Substitutions in a minibinder against camel F-box only protein 39-like

A phenylalanine in a loop, just ahead of an exposed strand, marks this site on F-box only protein 39-like from Camelus. The 83-residue binder pairs its third strand with that target strand and lays its first helix against nearby hydrophobic side chains. All structures and binding outcomes here are computed, not measured.

Target sequence: MEQSSQSQHLCPHLSSPLALFQKLTFEFNNNHESLDEELHLLILSCRKLFYFKIWAFLDVKFVERILKSQEEGQCALRTLKVRIYTNRCETNEEDRTLREIYRKYRKLIDSELNYFVIAYPMM

Starting binder: MKYKEIILRLKFGDKEYDARIYIDEDGKDYILIVNISENVSADLIKEFLKFLISGKFIKTEKENEVLYESDDLTIIRVPEDDN

Folding the sequences together gives this model.
């Protein structure tokens, strides 16, 4: 009898002990390969999470995905700190895009978050 | 200050890193810190993130127990330091 419960297979991360985590701090050197989807899922799986800090290679749209999730009530961060490793040639464009994202979500950010997000050039 | 510390050792081939989980005295504050500053394949990092989501790291209390093992990644519960 190995098929013990079908409901546990449907939503395993909803019952995850990760629901106990309130703070996550990561540094990854993933060398331009995407972690965005897996990190977003992890954030949503931690239902008590209020502090997320990461330094990695990330698309700037990762920040927008988190902000949209919070606007929709899927997470409730109080601190979001993201340092995005970027190509030296692309730092200005990524920084411009991050400022546009900030303007789009300004009311949410100013009312709910301790917010620090930058594009960080590799040396 | 008295916190419970859980250390997970991540073996990516010949390289090792520690993921540290801190739990306060009341059991209310769970903090995860992972620093992998050297270049590591994103596939291996994804494998580790999926292991975290599984929650298997909370069920063990045995020192040096292998909690996860694949061809490229081994995750071990290690003893706490006395510091």
């Amino acid at each position: 009898m190995e098929q013990s419960s079908q409901s546990q297979h449907l939503c395993p991360h909803l019952s995850s002990p990760l629901a106990l985590f309130q703070k996550l701090t990561f540094e990854f050197n993933n060398n331009h390969e995407s972690l965005d989807e897996e990190l977003h899922l992890l954030i949503l799986s931690c239902r008590k999470l209020f502090y997320f800090k990461i330094w990695a290679f990330l698309d700037v749209k990762f920040v927008e995905r988190i902000l949209k999730s919070q606007e929709e009530g899927q997470c409730a961060l109080r601190t979001l700190k993201v340092r995005i490793y970027t190509n030296r040639c692309e730092t200005n464009e990524e920084d411009r895009t991050l400022r546009e994202i900030y303007r789009k979500y300004r009311k949410l950010i100013d009312s709910e978050l301790n917010y620090f997000v930058i594009a960080y050039p590799m040396m | 200050m008295k916190y419970k510390e859980i250390i997970l050792r991540l073996k990516f081939g010949d390289k090792e890193y520690d993921a540290r989980i801190y739990i306060d005295e009341d059991g209310k504050d769970y903090i995860l810190i992972v620093n992998i500053s050297e270049n590591v394949s994103a596939d291996l990092i994804k494998e580790f993130l999926k292991f975290l989501i599984s929650g298997k790291f909370i069920k063990t209390e045995k020192e040096n127990e292998v909690l996860y093992e694949s061809d490229d990644l081994t995750i071990i519960r290690v003893p706490e330091d006395d510091n």

The first mutant carries Asn39Gln and Ala42Trp, and its predicted affinity falls sharply. In the binder helix, Ala42 rests against target Glu33; tryptophan reaches on to Ser34 and Leu35. In the preceding loop, Gln39 only grazes target Asn31, and binder Val40 loses its backbone hydrogen bond to target Asn29. The bulky ring may push the loop away, though either substitution could contribute.

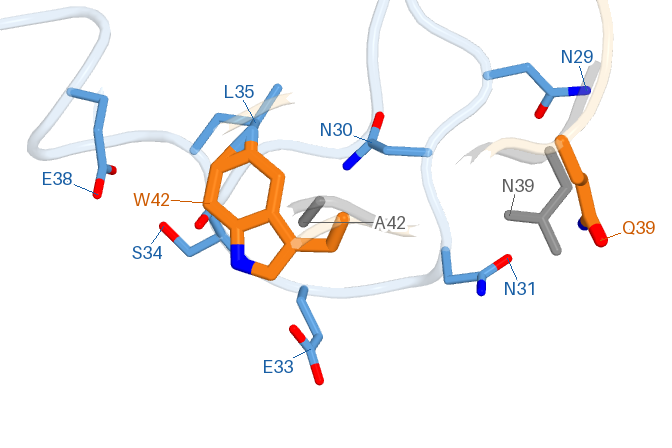
Ala42Trp and Asn39Gln near target Asn31, Glu33 and Leu35, with old side chains gray, new ones orange and target residues blue. Dashes in these pictures mark polar contacts in a single prediction; the discussion ignores those that don't recur across predictions.

Introduced into the starting binder, Ile21Leu and Leu32Phe impair modelled binding. Position 21, on the second strand, still meets target Phe21. Position 32, on the pairing strand, keeps its backbone bonds but loses target Leu24, suggesting that a rigid ring fits here less well than leucine.

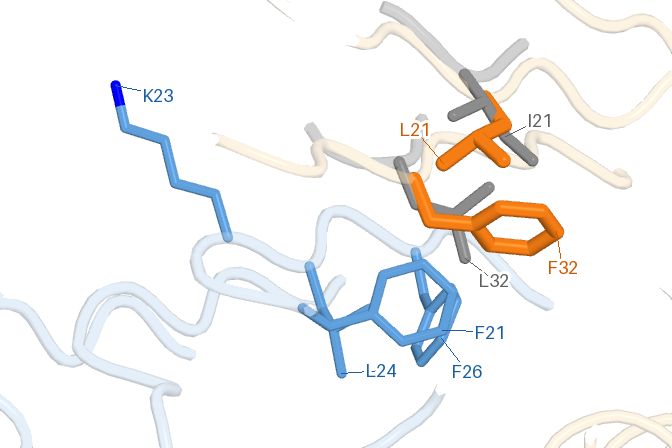
Leu32Phe and Ile21Leu with target Phe21, Lys23, Leu24 and Phe26.

According to the prediction, the Ile21Gln and Asp43Glu mutant binds about as well as the start. Glutamine retains the contact with target Phe21, and either acid at helix position 43 only brushes target Glu33. Neither position seems demanding, and the starting design stays.

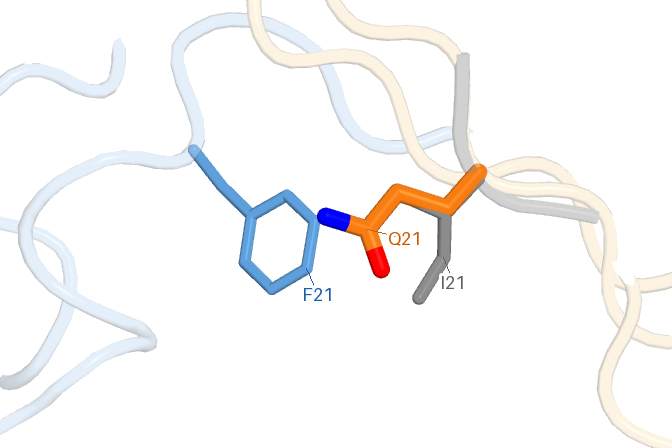
Ile21Gln beside target Phe21.

Relative to the start, Asn35Lys with Ile36Asn is predicted to bind worse. Both sit on the pairing strand. Lysine keeps the contact with target Glu27, but Asn36 gives up isoleucine's packing against target Phe28 and its backbone bond to target Asn29. A polar amide is plausibly a poor partner for that ring.

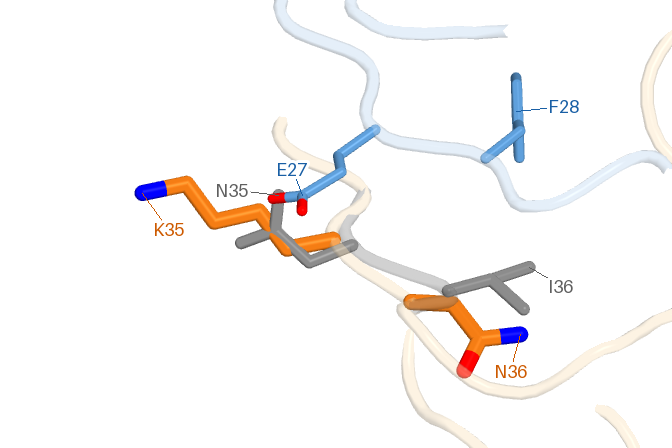
Ile36Asn and Asn35Lys with target Glu27 and Phe28.

In our computational screen, Val34Leu with Ala42Tyr is predicted to weaken binding greatly. On the pairing strand, Leu34 loses valine's contact with target Phe26 and the backbone bond to Thr25, and pairing with target Gln22 also goes. Tyr42 spreads over target Ser34 and Leu35 but lacks alanine's backbone bond to Glu33. Bulk at 42 is again a suspect, although this pair cannot separate the causes.

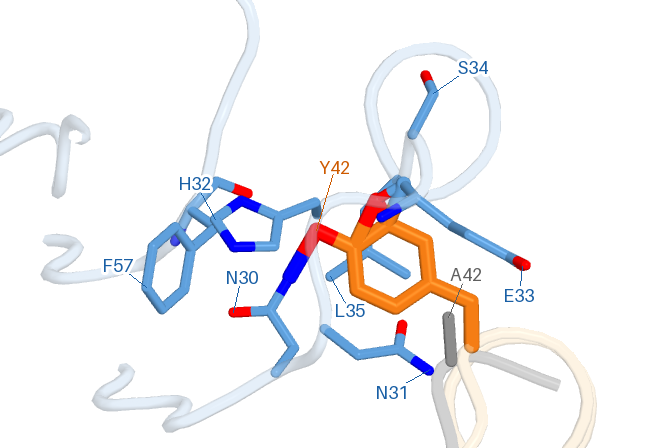
Ala42Tyr near target Glu33, Ser34 and Leu35.

The Ile21Tyr and Lys46Arg mutant's computed affinity decreases. Tyrosine still touches target Phe21. In the helix, arginine preserves lysine's salt bridge to target Glu38 and hydrogen bond to the Ser34 backbone, but loses target Leu35. Charge alone may not be enough at 46, or the larger residue at 21 may carry a cost.

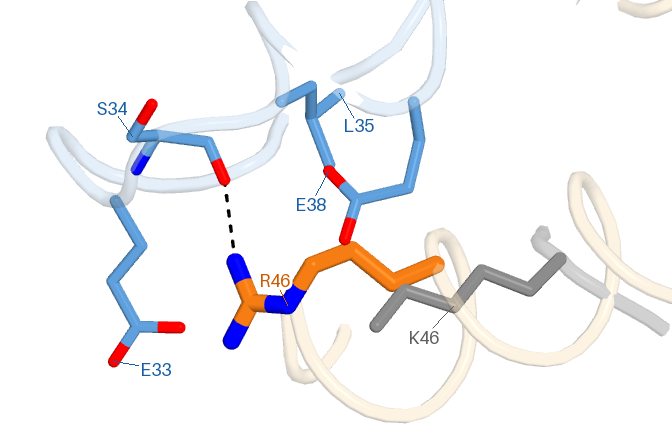
Lys46Arg with target Ser34, Leu35 and Glu38.

When introduced together, Asp29Asn and Asn39Glu improve predicted binding. At the start of the pairing strand, binder Asn29 keeps its contact with target Gln22 and adds hydrogen bonds to Gln22 and Lys48. In the loop beyond the strand, Glu39 adds one to target Asn31. These bonds may secure both ends of the pairing. Both substitutions are carried forward in the best design so far.

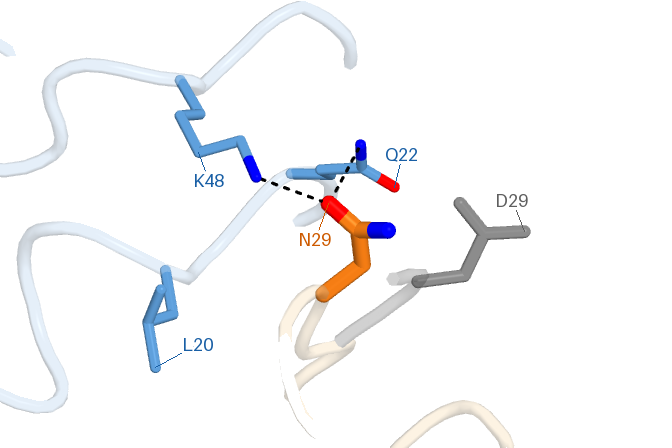
Asp29Asn with target Leu20, Gln22 and Lys48.

The prediction has the Glu39His and Thr60Tyr mutant binding much like the best design so far. Histidine trades the hydrogen bond to target Asn31 for contact along target Asn29, Asn30 and Asn31, perhaps an even exchange. Loop position 60 makes no lasting contact in either form. Neither substitution is kept.

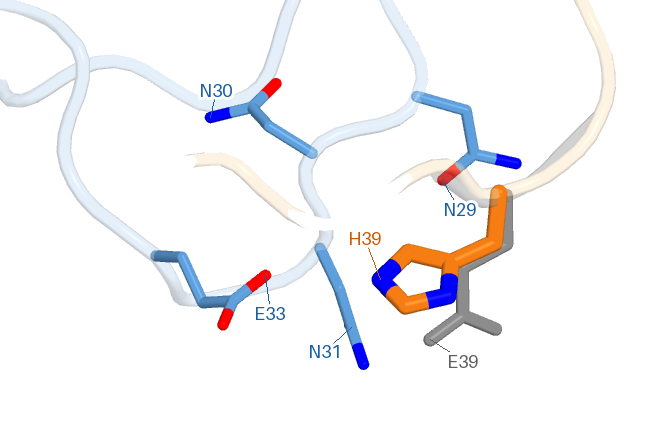
Glu39His with target Asn29, Asn30 and Asn31.

Compared with the best design so far, Val34Leu with Thr60Leu is expected to bind about the same, and is set aside. This time Leu34 retains valine's backbone bonds and its packing against target Phe26 and Phe28, while position 60 stays off the interface. That tolerance points toward Ala42Tyr as the likelier cause of the earlier large drop.

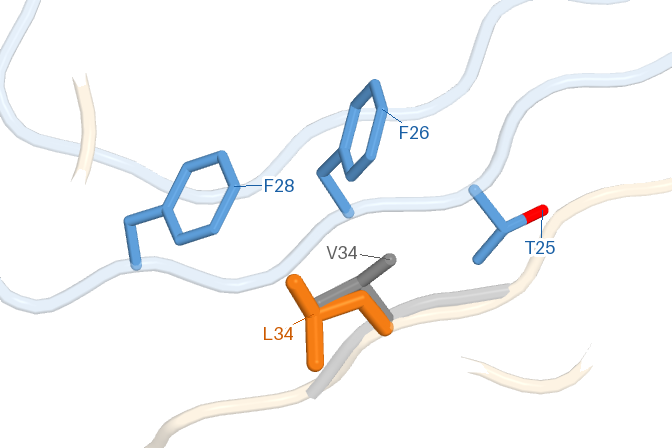
Val34Leu with target Thr25, Phe26 and Phe28.

In the screen, Ile53His with Ile58Asn is predicted to leave binding essentially unchanged. In the helix, His53 keeps target Leu18 and Leu41 but loses Leu42, and loop residue 58 lets go of target Pro17. The binder shifts, shedding backbone bonds to target Asn29 while binder Lys46 regains a salt bridge to target Glu38. Gains may offset losses, and the pair is not retained.

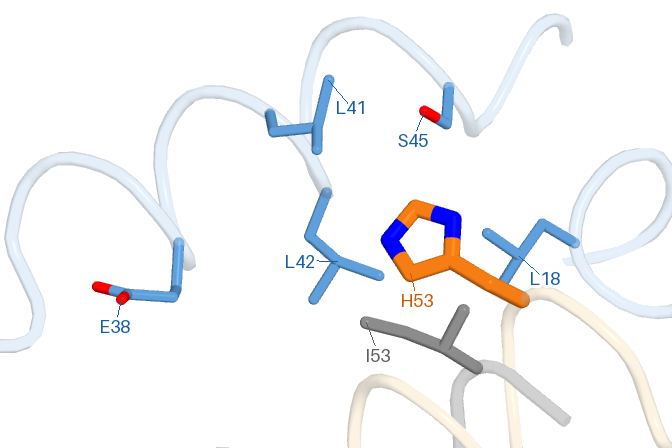
Ile53His with target Leu18, Leu41 and Leu42.

The Glu39Asn and Lys59Ser mutant's predicted affinity is maintained. Restoring asparagine removes the hydrogen bond to target Asn31, and loop position 59 has no stable contact before or after. That bond therefore looks dispensable, which suggests Asp29Asn supplied more of the earlier gain. The best design so far keeps Glu39 and Lys59.

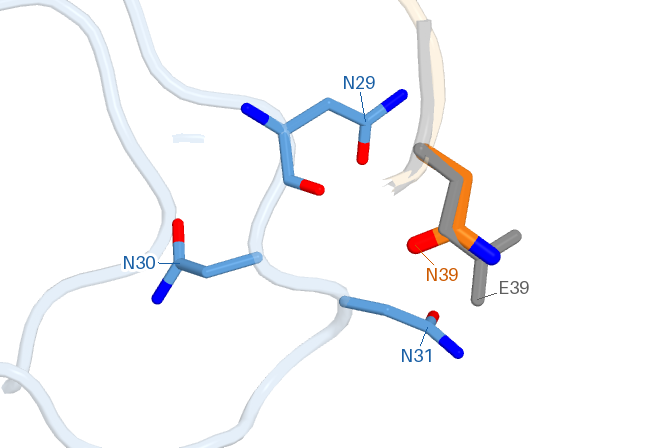
Glu39Asn with target Asn29, Asn30 and Asn31.

Placed in this binder, Ile21Leu and Phe57Tyr improve modelled binding. Leu21 draws back from target Phe21, while loop residue 57 keeps Phe21 and loses target Pro17. The new contacts arise in the helix: binder Leu49 reaches target Phe26, and binder Leu52 reaches both Phe21 and Phe26. The benefit may come from the helix settling onto these rings, though this evidence cannot assign it to either substitution alone. Both are carried forward.

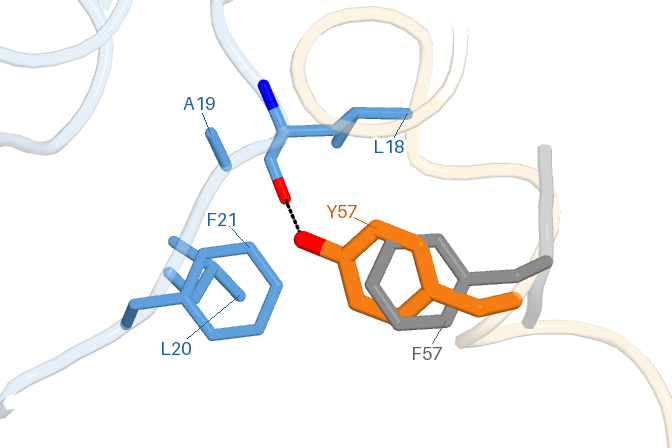
Phe57Tyr near target Leu20 and Phe21, with the old binder laid onto the new pose.

According to the prediction, the Asn29Lys and Ala42Lys mutant binds far worse than the best design so far. Binder Lys29 loses the hydrogen bond to target Gln22. Lys42 gains a salt bridge to target Glu38, yet binder Ile45, Lys46 and Leu49 lose target Asn30, Leu35 and Phe26, respectively. As with the aromatic replacements, a long side chain at 42 may unseat its neighbours, though the change at 29 could share the blame.

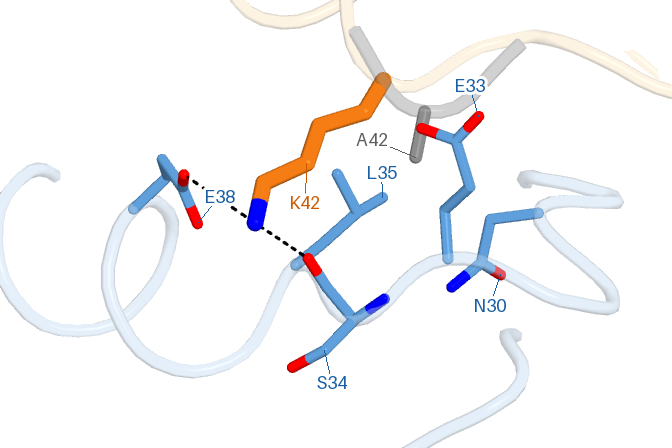
Ala42Lys with target Glu33, Ser34, Leu35 and Glu38.

Relative to the best design so far, Val34Thr with Ile45Val is expected to bind much worse. Thr34 loses target Phe26 and the backbone bond to Thr25, and the shorter Val45 in the helix no longer reaches target Asn30. The binder slips, so that its Lys28 pairs with target Gln22 in place of its Tyr30. A hydroxyl beside the aromatic patch, reduced helix packing, or both could explain the loss.

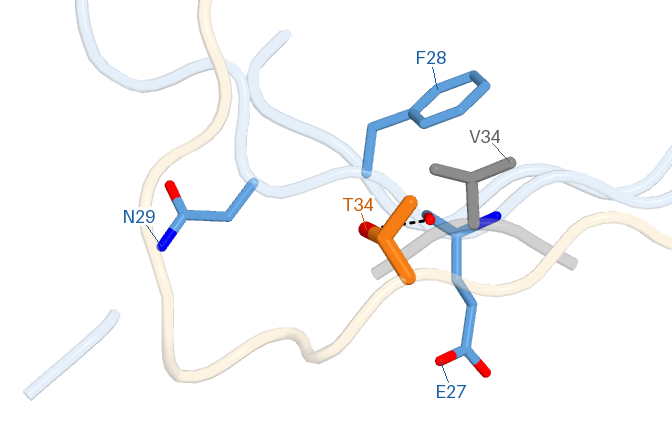
Val34Thr with target Glu27, Phe28 and Asn29, the old binder laid onto the new pose.

Our screen predicts that Ile33Gln with Ile53Val leaves binding about where it was. On the pairing strand, glutamine lies against target Thr25 as isoleucine did. Val53 loses target Leu41 but holds Leu42 and Ser45, which apparently suffices. Neither substitution is adopted.

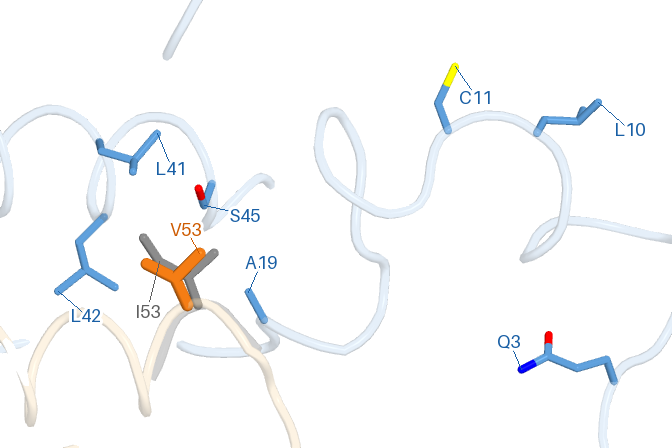
Ile53Val with target Leu41, Leu42 and Ser45.

The Val40Ile and Leu49Val mutant's computed affinity holds steady. Loop residue 40 bonds to target Asn29 through its backbone, which isoleucine also does. Val49 loses target Phe26, Phe28 and Leu39 while gaining Leu42, and binder Ile36 drops its bond to target Asn29. The contacts do not explain why these losses cost so little. The pair is not kept.

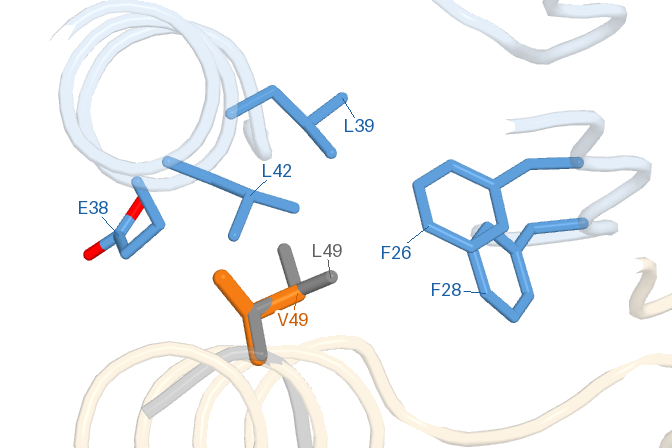
Leu49Val with target Phe26, Phe28, Glu38, Leu39 and Leu42.

The best design overall carries Ile21Leu, Asp29Asn, Asn39Glu and Phe57Tyr, and is predicted to bind better than the start.

Final binder: MKYKEIILRLKFGDKEYDARLYIDEDGKNYILIVNISEEVSADLIKEFLKFLISGKYIKTEKENEVLYESDDLTIIRVPEDDN

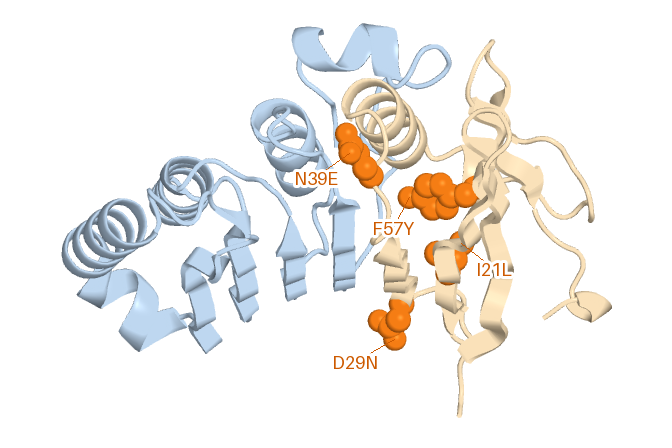
The final complex, with the target pale blue, the binder pale orange and side chains that differ from the start as orange spheres.

The predictions favor a binder whose backbone, from Tyr30 to Ile36, pairs with the target from Gln22 to Asn29. Aliphatic side chains at binder positions 32, 34 and 36 suit the face formed by target Phe21, Leu24, Phe26 and Phe28. Binder Ile45, Leu49 and Leu52 cover that patch from the helix, with Lys46 opposite target Glu38. At the edges, the predictions favor asparagine at binder position 29, hydrogen bonding to target Gln22, and binder Leu21 together with Tyr57. Binder positions 33, 39, 40, 43, 49, 53 and 58 to 60 show room for change.

The predictions also favor keeping binder position 42 small, since every mutant that enlarges it fares far worse. Other changes to avoid, each seen only alongside a second substitution, are polar residues at 34 or 36, phenylalanine at 32, lysine at 29, valine at 45 and arginine at 46.